Mutating an antibody against a cold shock domain

The target was a cold shock domain-containing protein from Chitinophagaceae: MRKGVVSYFNSGKGFGFIEDHENGRRLFVHQSSADLMLQEGLEVFFESERGPKGYTAVHVSGSKPQEIQ

The starting binder was an antibody Fv: VH: EVKLDETGGGLVQPGRPMKLSCVASGFSIRNIFINWVRQSPEKGLEWVAQIYSEDEDVETYYSDSVKGRFTISRDDSKSSVYLQMNNLRVEDMGIYYCTGYYNRKVYWGQGTSVTVSS VL: DVVMTQTPLSLPVSLGDQASISCRSSQSDPLAIANSENRWYLQKPGQSPKVLIYKYSNRASGVPDRFSGSGSGTDFTLKISRVEAEDLGVYFCSQDLEHSITFGGGTKLEIK

Co-folded model of the target and the binder:
């Protein structure tokens, strides 16, 4: 389970990118892979999955209300 | 303390090889992107190569100017990344930095100088 | 291939002046822009580059508030409200793409 932030989200098309907190990798994410409404700036937990067009974020869930730091 | 330290620079004649090392301290380079960036008065800062590896899967990327001549590699047991530079040219001279992103921060080493001269 | 156009290349100032530096990326693909990271660096003589600003406008830890960044997409600007001697050096913008980094040509901030 990895942690990151939604760095970009297109609400009209339902996709965006998550920036991984540890290594800075940006992973494609579709709204259908999340259990909450995605928006830019949202902190999330996710898993990385390799697909035909690179890495994607799956099983995306919200972070707790209080920031870890 | 998190830091990157480059070594291996020096004077080399055109056409000869040189190998640079970048040692990471205070963090594991597993699942971390490490880049080599060089700097010269003529071209400023210029990206050279990138390595990322997750266990046994290694991804490497090169700028067009060095592709086929330079090889980036790593040794996780030594927390090190290497840049093997073959067939060096005068336009390759400059200060070589390794740089990486770890835990929301960007780190740069101090640089190692490469002089390519007859 | 993406080019970062940074202006001006040389910026002579008096201490206490305002300074403004601009960068423009030639990247035209909206997805590549969305999947990128933009930074400003200061390199003082004899040192490696240090991050000043990331994500257009966020100051890195320990960076004075006289530094401010702005912009979006392919255009972004660094401003210094009152130049101090410790600010002298060369400023670079950058854009991190998926597997590469593109740098601006640099702006030398120096006393006129």
């Amino acid at each position: 389970m990895r942690k990151g932030v939604v760095s970009y989200f297109n609400s009209g098309k339902g996709f965006g990118f998550i920036e991984d907190h540890e290594n800075g990798r940006r992973l494609f994410v579709h709204q259908s892979s999340a259990d909450l409404m995605l928006q830019e700036g949202l902190e999330v937990f996710f898993e990385s999955e390799r697909g035909p067009k690179g890495y994607t974020a799956v099983h995306v869930s919200g972070s707790k209300p209080q920031e870890i730091q | 303390e998190v830091k990157l330290d480059e070594t291996g620079g020096g004077l080399v004649q055109p056409g000869r090889p040189m190998k640079l090392s970048c040692v990471a301290s205070g963090f594991s380079i597993r699942n971390i992107f490490i880049n080599w960036v060089r700097q010269s008065p003529e071209k400023g800062l210029e990206w050279v190569a990138q390595i990322y590896s997750e266990d046994e899967d290694v991804e490497t990327y090169y700028s067009d100017s060095v592709k086929g001549r330079f090889t980036i590699s790593r040794d996780d047991s030594k927390s090190s990344v290497y840049l093997q530079m073959n067939n060096l040219r005068v336009e390759d001279m400059g200060i070589y930095y390794c740089t990486g992103y770890y835990n929301r921060k960007v780190y740069w080493g101090q640089g190692t100088s490469v002089t390519v001269s007859s | 291939d993406v080019v970062m156009t940074q202006t001006p290349l040389s910026l002579p100032v008096s201490l206490g002046d305002q300074a403004s530096i601009s960068c423009r990326s030639s990247q035209s693909d909206p997805l590549a822009i969305a999947n990128s990271e933009n930074r400003w660096y200061l390199q003082k003589p004899g040192q490696s580059p240090k991050v000043l600003i990331y994500k257009y406008s966020n100051r890195a830890s320990g960076v004075p508030d006289r530094f401010s960044g702005s912009g979006s997409g392919t255009d972004f600007t660094l401003k210094i409200s009152r130049v101090e001697a410790e600010d002298l050096g060369v400023y670079f913008c950058s854009q991190d793409l998926e597997h590469s980094i593109t740098f601006g040509g640099g702006t030398k901030l120096e006393i006129k």

The site centered on a target loop made of His21, Glu22 and Asn23, flanked by strands carrying Glu19, Arg25 and Arg26. The heavy chain gathered around this loop, while the light chain reached an aromatic patch that included the target's Tyr8, Phe15 and Phe17. Residues are numbered sequentially along each chain, not by an antibody scheme.

All the structures and binding effects here were computed, and however plausible, none was measured. Each step was compared with the parent, meaning the best design up to that point.

The first step changed heavy-chain Tyr101 to Asp. This CDR-H3 tyrosine had hydrogen bonded to the target's Glu19 and lain against Glu22, Asn23 and Gly24. The change decreased predicted affinity. The aspartate only grazed the loop, and heavy-chain Arg104 lost its backbone hydrogen bond to the target's His21. A short, negative side chain was probably a poor substitute for a ring on this acidic surface.

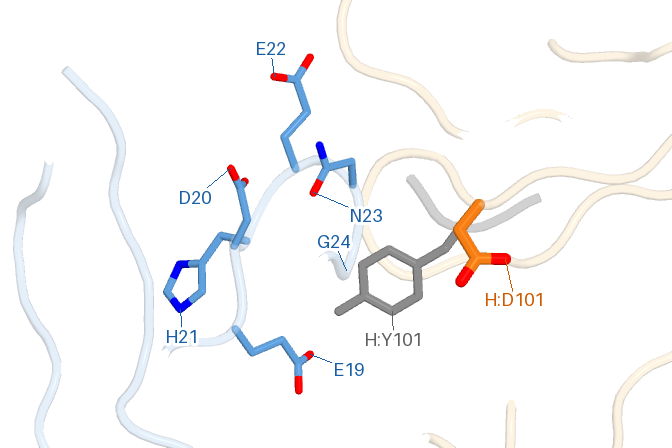
Heavy-chain Tyr101 to Asp beside target residues Glu19 to Gly24, with the old side chain in gray, the new one in orange and the target in blue. Here and below, any dashes link polar atoms that lie close in one sampled model; the text counts only contacts that most of the models share.

Step two paired heavy-chain Glu59 to Trp with heavy-chain Tyr102 to Arg. The glutamate had formed a salt bridge with the target's Arg25, and the tyrosine had rested on Glu22. This variant was predicted to lose affinity. The tryptophan settled against the target's Arg50 and Tyr55, and heavy-chain Glu54 took over the salt bridge. The new arginine hardly reached Glu22 despite their opposite charges. Lost packing there may have been the cost, though either mutation could have been responsible.

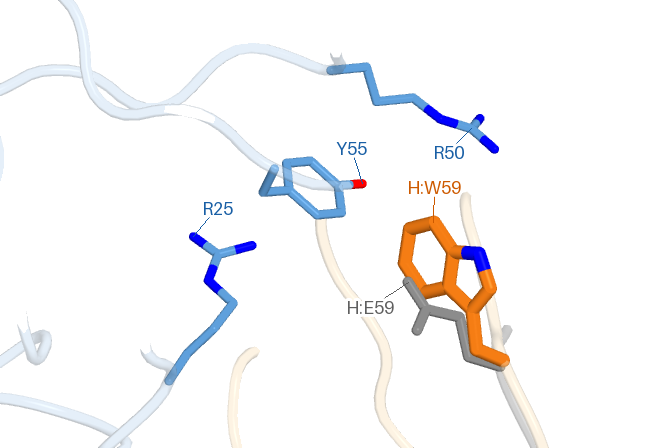
Heavy-chain Glu59 to Trp, with target Arg25, Arg50 and Tyr55.

Step three combined heavy-chain Glu59 to Val, again at the partner of the target's Arg25, with light-chain Asn35 to His, at a residue touching the target's Phe17. Introducing the pair left predicted affinity about the same, so the parent stayed. The valine made no lasting contact, while the histidine lay against Phe17 and Arg26 and hydrogen bonded to the Arg26 backbone. Heavy-chain Glu54 again paired with Arg25, suggesting that a neighboring acid could stand in.

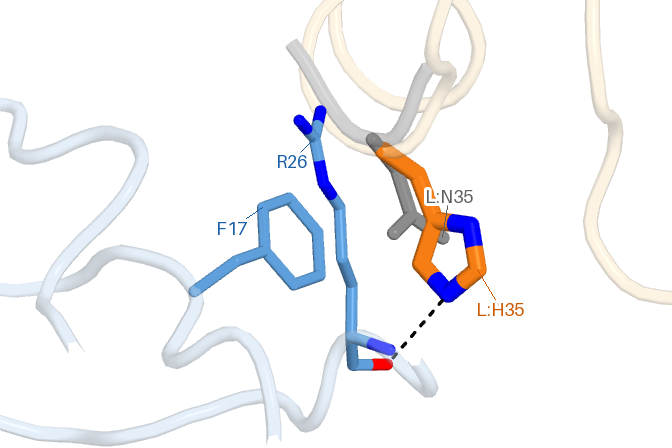
Light-chain Asn35 to His, with target Phe17 and Arg26.

Next came heavy-chain Phe33 to Tyr, in CDR-H1, where the ring had leaned on the target's Arg25. The variant showed essentially unchanged binding in the model and was not kept. Tyrosine preserved the packing and added a hydrogen bond to Arg25. That bond may have gained little because both groups could already bond to water.

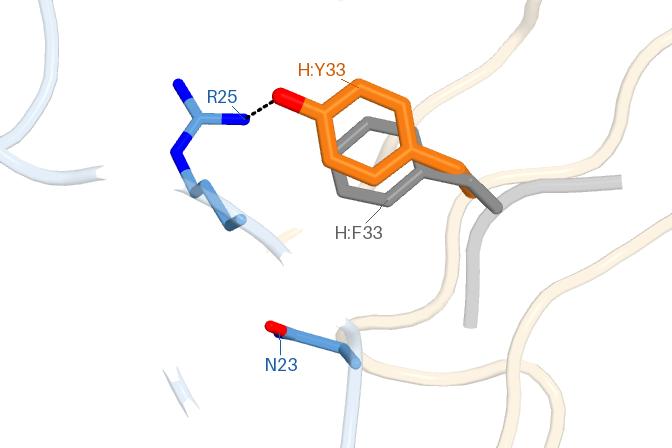
Heavy-chain Phe33 to Tyr, with target Asn23 and Arg25.

Step five changed light-chain Ser36 to Gly. The serine had hydrogen bonded through its backbone to the target's Arg26. The mutation did not appreciably alter computed affinity, and the parent stood. Glycine made the same bond, as might be expected for a contact that needs no side chain.

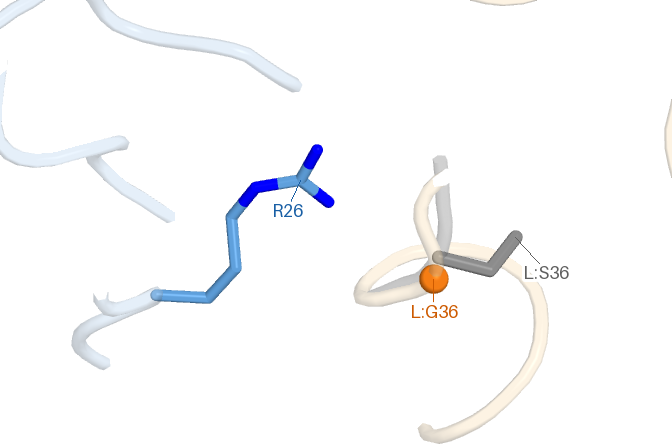
Light-chain Ser36 to Gly, with target Arg26.

Step six made two mutations, heavy-chain Phe33 to Met and light-chain Ala34 to Leu. The phenylalanine had sat against the target's Arg25, and the alanine against Tyr8 and Phe17. The variant was predicted to lose a great deal of affinity. It had no reliable bound structure, so its contacts could not be read. Losing a flat ring, crowding the alanine's spot, or both could have been the cause.

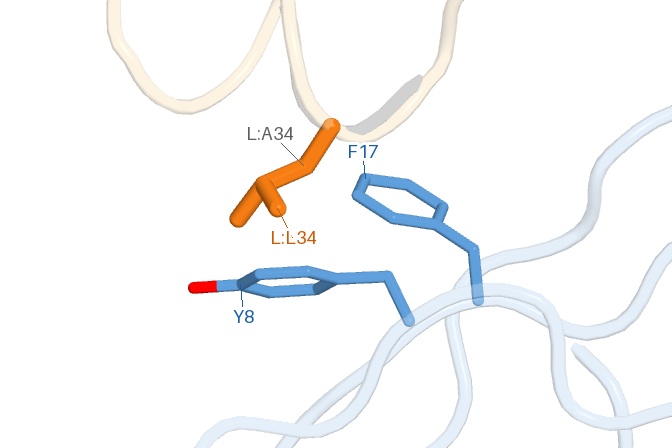
Light-chain Ala34 to Leu, laid onto the parent's pose, with target Tyr8 and Phe17.

Step seven tried heavy-chain Tyr101 to His, at the ring that covered the target loop and bonded to Glu19. Introducing histidine left predicted affinity roughly where it was, and it was not adopted. It lay against the target's Asn23 and Gly24 without the Glu19 bond. This suggested that a ring over the loop mattered more than the tyrosine's hydroxyl.

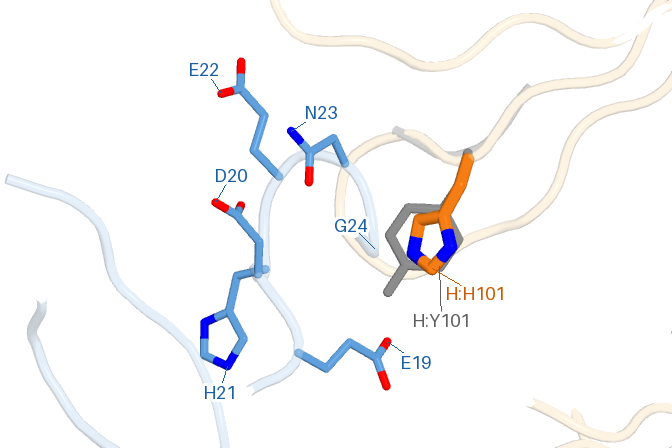
Heavy-chain Tyr101 to His, with target residues Glu19 to Gly24.

Step eight was heavy-chain Asn31 to Gly, at a residue whose backbone hydrogen bonded to the target's Asn23. The variant showed better predicted binding and became the parent. That bond survived, and the changes came elsewhere. Heavy-chain Glu59 gained a hydrogen bond to the target's Tyr55, while heavy-chain Tyr101 lost its bond to Glu19. The target's Arg26 now bonded to light-chain Asn35 in place of light-chain Ser36 and Glu37. These exchanges did not clearly explain the gain, though glycine's flexibility may have let CDR-H1 settle more comfortably.

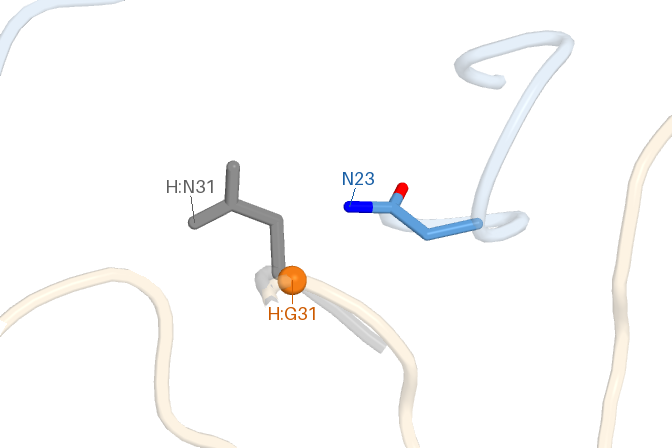
Heavy-chain Asn31 to Gly, with target Asn23.

Step nine changed heavy-chain Arg104 to Tyr. The arginine had lain against the target's His21, hydrogen bonded to it and formed a salt bridge with Glu43, although it also sat near the positive Lys3. The change sharply decreased predicted affinity. Tyrosine retained the packing and the backbone bond to His21, but lost the other hydrogen bond and the salt bridge. Arginine's polar contacts apparently outweighed any repulsion from Lys3.

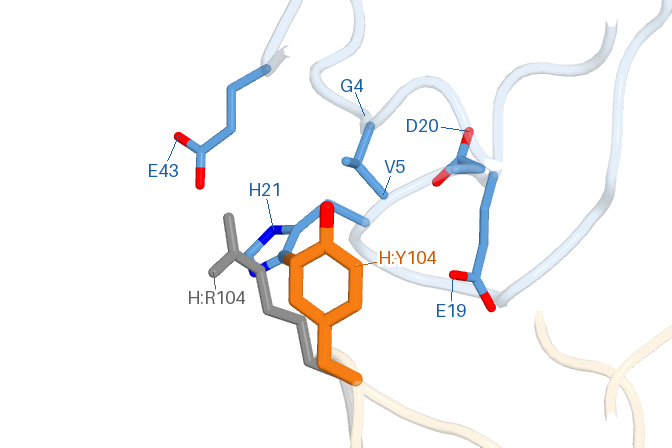
Heavy-chain Arg104 to Tyr, with target Val5, Glu19, His21, Glu43 and their neighbors.

Step ten was light-chain Ser36 to Tyr. In this parent the serine only brushed the target's Arg26. The variant was expected to lose much of its affinity. Tyrosine made no more contact than serine had, and light-chain Leu31 and Ala34 both came away from the target's Phe17. Since glycine had been tolerated here, the bulky ring probably pushed CDR-L1 out of position.

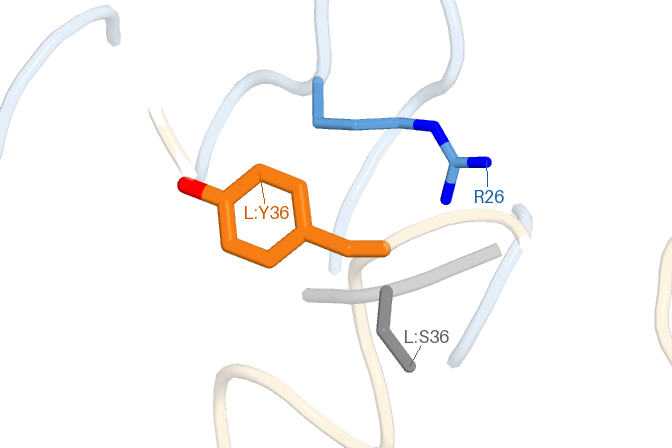
Light-chain Ser36 to Tyr, with target Arg26.

Step eleven joined heavy-chain Gly31 to Asp with heavy-chain Val58 to Glu. The glycine had held the backbone bond to the target's Asn23, and the valine had made no consistent contact. Introducing the two acids greatly decreased modelled affinity. The aspartate kept the bond but sat close to the target's negative Glu22. The new glutamate found no partner, and neighboring heavy-chain Glu59 lost its hold on the target's Arg25 and Tyr55. Repulsion at Glu22 was a plausible cause, but the mutations were not separated.

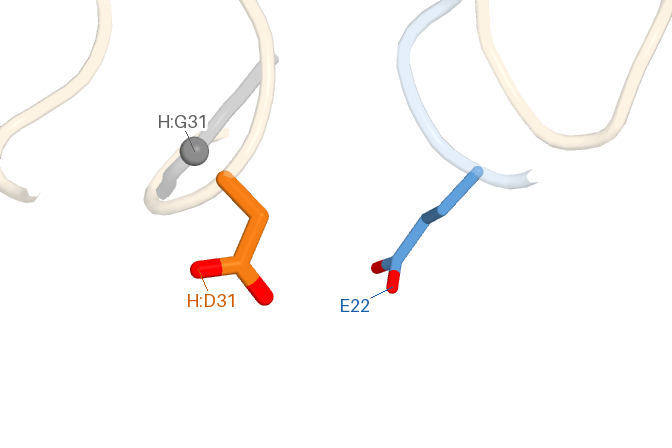
Heavy-chain Gly31 to Asp, with target Glu22.

Step twelve combined heavy-chain Gly31 to Asp with heavy-chain Phe33 to Ile, at the residues touching the target's Asn23 and Arg25 respectively. The variant showed far poorer predicted binding. No trustworthy pose emerged. An acid near Glu22 and the loss of the ring on Arg25 were both reasonable suspects.

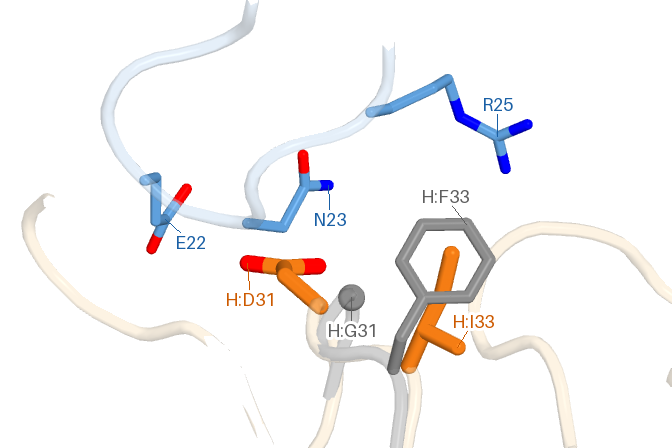
Heavy-chain Phe33 to Ile and Gly31 to Asp, laid onto the parent's pose, with target Glu22, Asn23 and Arg25.

Step thirteen changed heavy-chain Tyr101 to Ala, at the ring still spanning the target's Glu22, Asn23 and Gly24. The change decreased computed affinity by a large margin. Alanine scarcely touched the loop, the antibody shifted, and heavy-chain Arg104 lost its backbone bond to the target's His21 and its salt bridge with Glu43. Taken with the aspartate and histidine variants, this implied that a ring here helped seat the rest of CDR-H3.

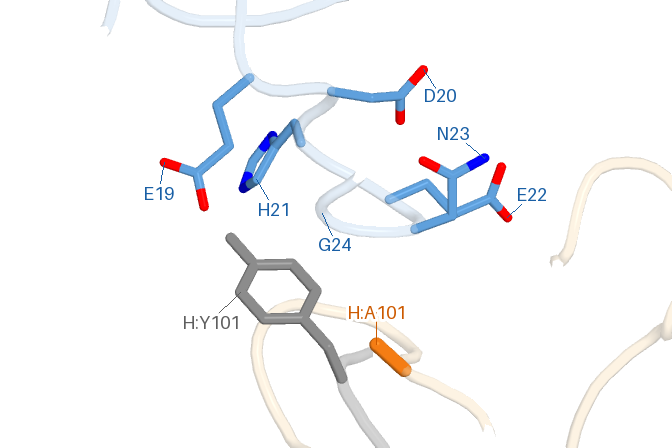
Heavy-chain Tyr101 to Ala, with target residues Glu19 to Gly24.

Step fourteen tested heavy-chain Phe33 to Glu, at the ring lying against the target's Arg25. The variant was predicted to lose affinity. Glutamate did form a salt bridge with Arg25, but heavy-chain Ile32 came away from the target's Glu22. Only tyrosine had matched phenylalanine here, so an aromatic face probably served this arginine better than an opposite charge.

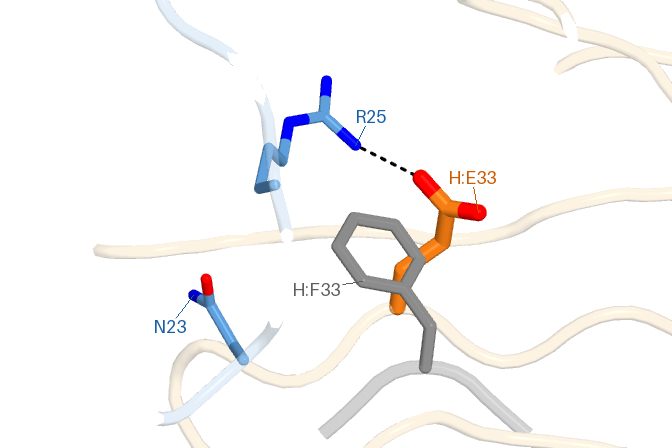
Heavy-chain Phe33 to Glu, with target Asn23 and Arg25.

Step fifteen was heavy-chain Ile32 to Lys. The isoleucine had rested against the target's Glu22 and Asn23. Introducing lysine increased predicted affinity, and this variant became the parent. It kept both contacts and added a salt bridge with Glu22. Its long hydrocarbon stem could likely do the isoleucine's packing while its tip supplied a complementary charge.

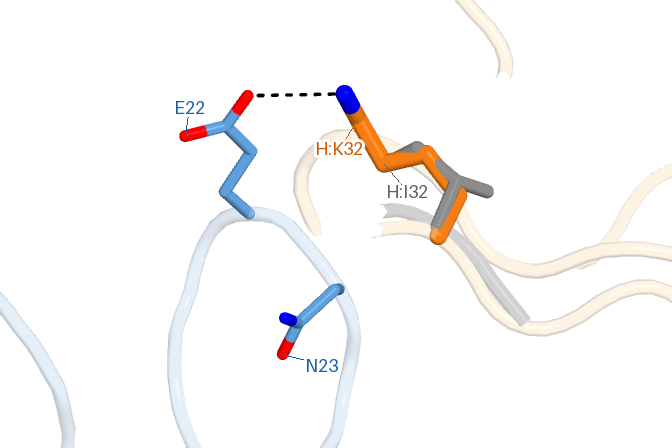
Heavy-chain Ile32 to Lys, with target Glu22 and Asn23.

Step sixteen applied heavy-chain Arg104 to Tyr to the new parent, where the arginine still engaged the target's His21 and Glu43. The variant showed much poorer binding in the model. As before, only the packing and the backbone bond to His21 remained. This time the rest of the interface held, which pointed more directly to the arginine's own polar contacts.

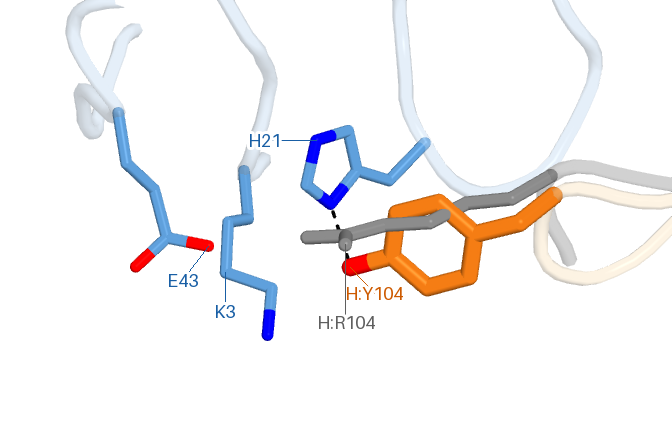
Heavy-chain Arg104 to Tyr, with target Lys3, His21 and Glu43.

Step seventeen paired light-chain Leu31 to Met with light-chain Glu37 to Leu. Leu31 had touched the target's Phe15 and Phe17. Glu37, no longer paired with the target's Arg26, had been sitting near the like-charged Glu19. Together the changes increased predicted affinity, and both were carried forward. Methionine extended across the aromatic patch to the target's Phe28, and the new leucine nestled against Glu19 and Arg26. Wider packing and relief of repulsion could each have contributed.

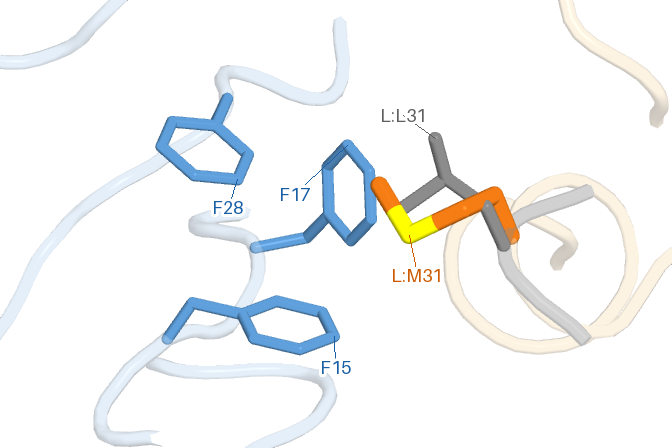
Light-chain Leu31 to Met, with target Phe15, Phe17 and Phe28.

Step eighteen combined heavy-chain Tyr102 to Arg with a reversion, light-chain Met31 to Leu. The tyrosine had lain on the target's Glu22, and the methionine on Phe15, Phe17 and Phe28. The variant was predicted to lose affinity, so the parent stayed. Arginine only skimmed the target's His21 and Glu22, and leucine fell short of Phe28. Both losses of packing could have mattered, and the result did not tell them apart.

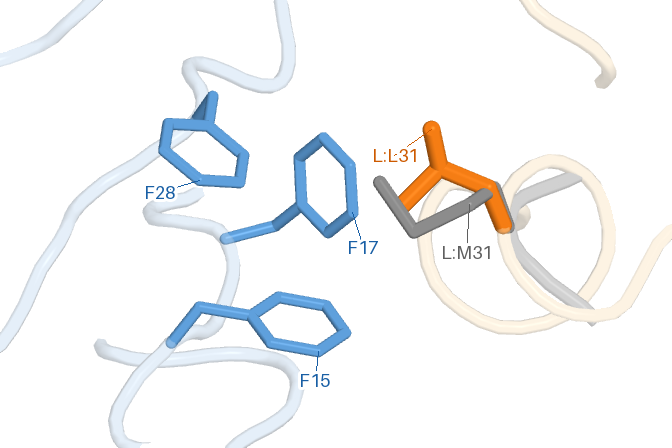
Light-chain Met31 to Leu, with target Phe15, Phe17 and Phe28.

The best design was therefore the one from step seventeen, carrying heavy-chain Asn31 to Gly and Ile32 to Lys, and light-chain Leu31 to Met and Glu37 to Leu. Its interface was modelled with confidence, and it was predicted to bind far better than the starting antibody.

Its sequence was: VH: EVKLDETGGGLVQPGRPMKLSCVASGFSIRGKFINWVRQSPEKGLEWVAQIYSEDEDVETYYSDSVKGRFTISRDDSKSSVYLQMNNLRVEDMGIYYCTGYYNRKVYWGQGTSVTVSS VL: DVVMTQTPLSLPVSLGDQASISCRSSQSDPMAIANSLNRWYLQKPGQSPKVLIYKYSNRASGVPDRFSGSGSGTDFTLKISRVEAEDLGVYFCSQDLEHSITFGGGTKLEIK

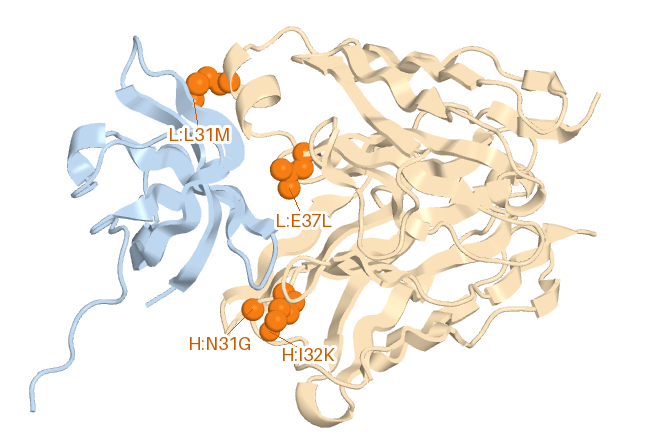
The final complex, with the target in pale blue, the antibody in pale orange and the side chains that differ from the start as orange spheres.

Overall, the predictions favored a close, charge-matched fit around the target's His21 to Asn23 loop. That meant glycine at heavy-chain 31, a lysine at heavy-chain 32 to meet Glu22, and a ring at heavy-chain 101 to cover Asn23 and Gly24. They favored arginine at heavy-chain 104 against the target's His21, although its salt bridge with Glu43 was absent from the final model. Tyrosine at heavy-chain 102 looked worth keeping, but was never changed alone. The target's Arg25 was best met by an aromatic residue at heavy-chain 33, with an acid nearby in CDR-H2.

On the other side of the site, the predictions favored methionine at light-chain 31 across the target's phenylalanines together with leucine at light-chain 37 beside Glu19, while light-chain 36 needed to stay small. They argued against placing acids near the target's Glu19 and Glu22, adding bulk at light-chain 36, and giving up a well-seated ring for a small side chain or a new salt bridge.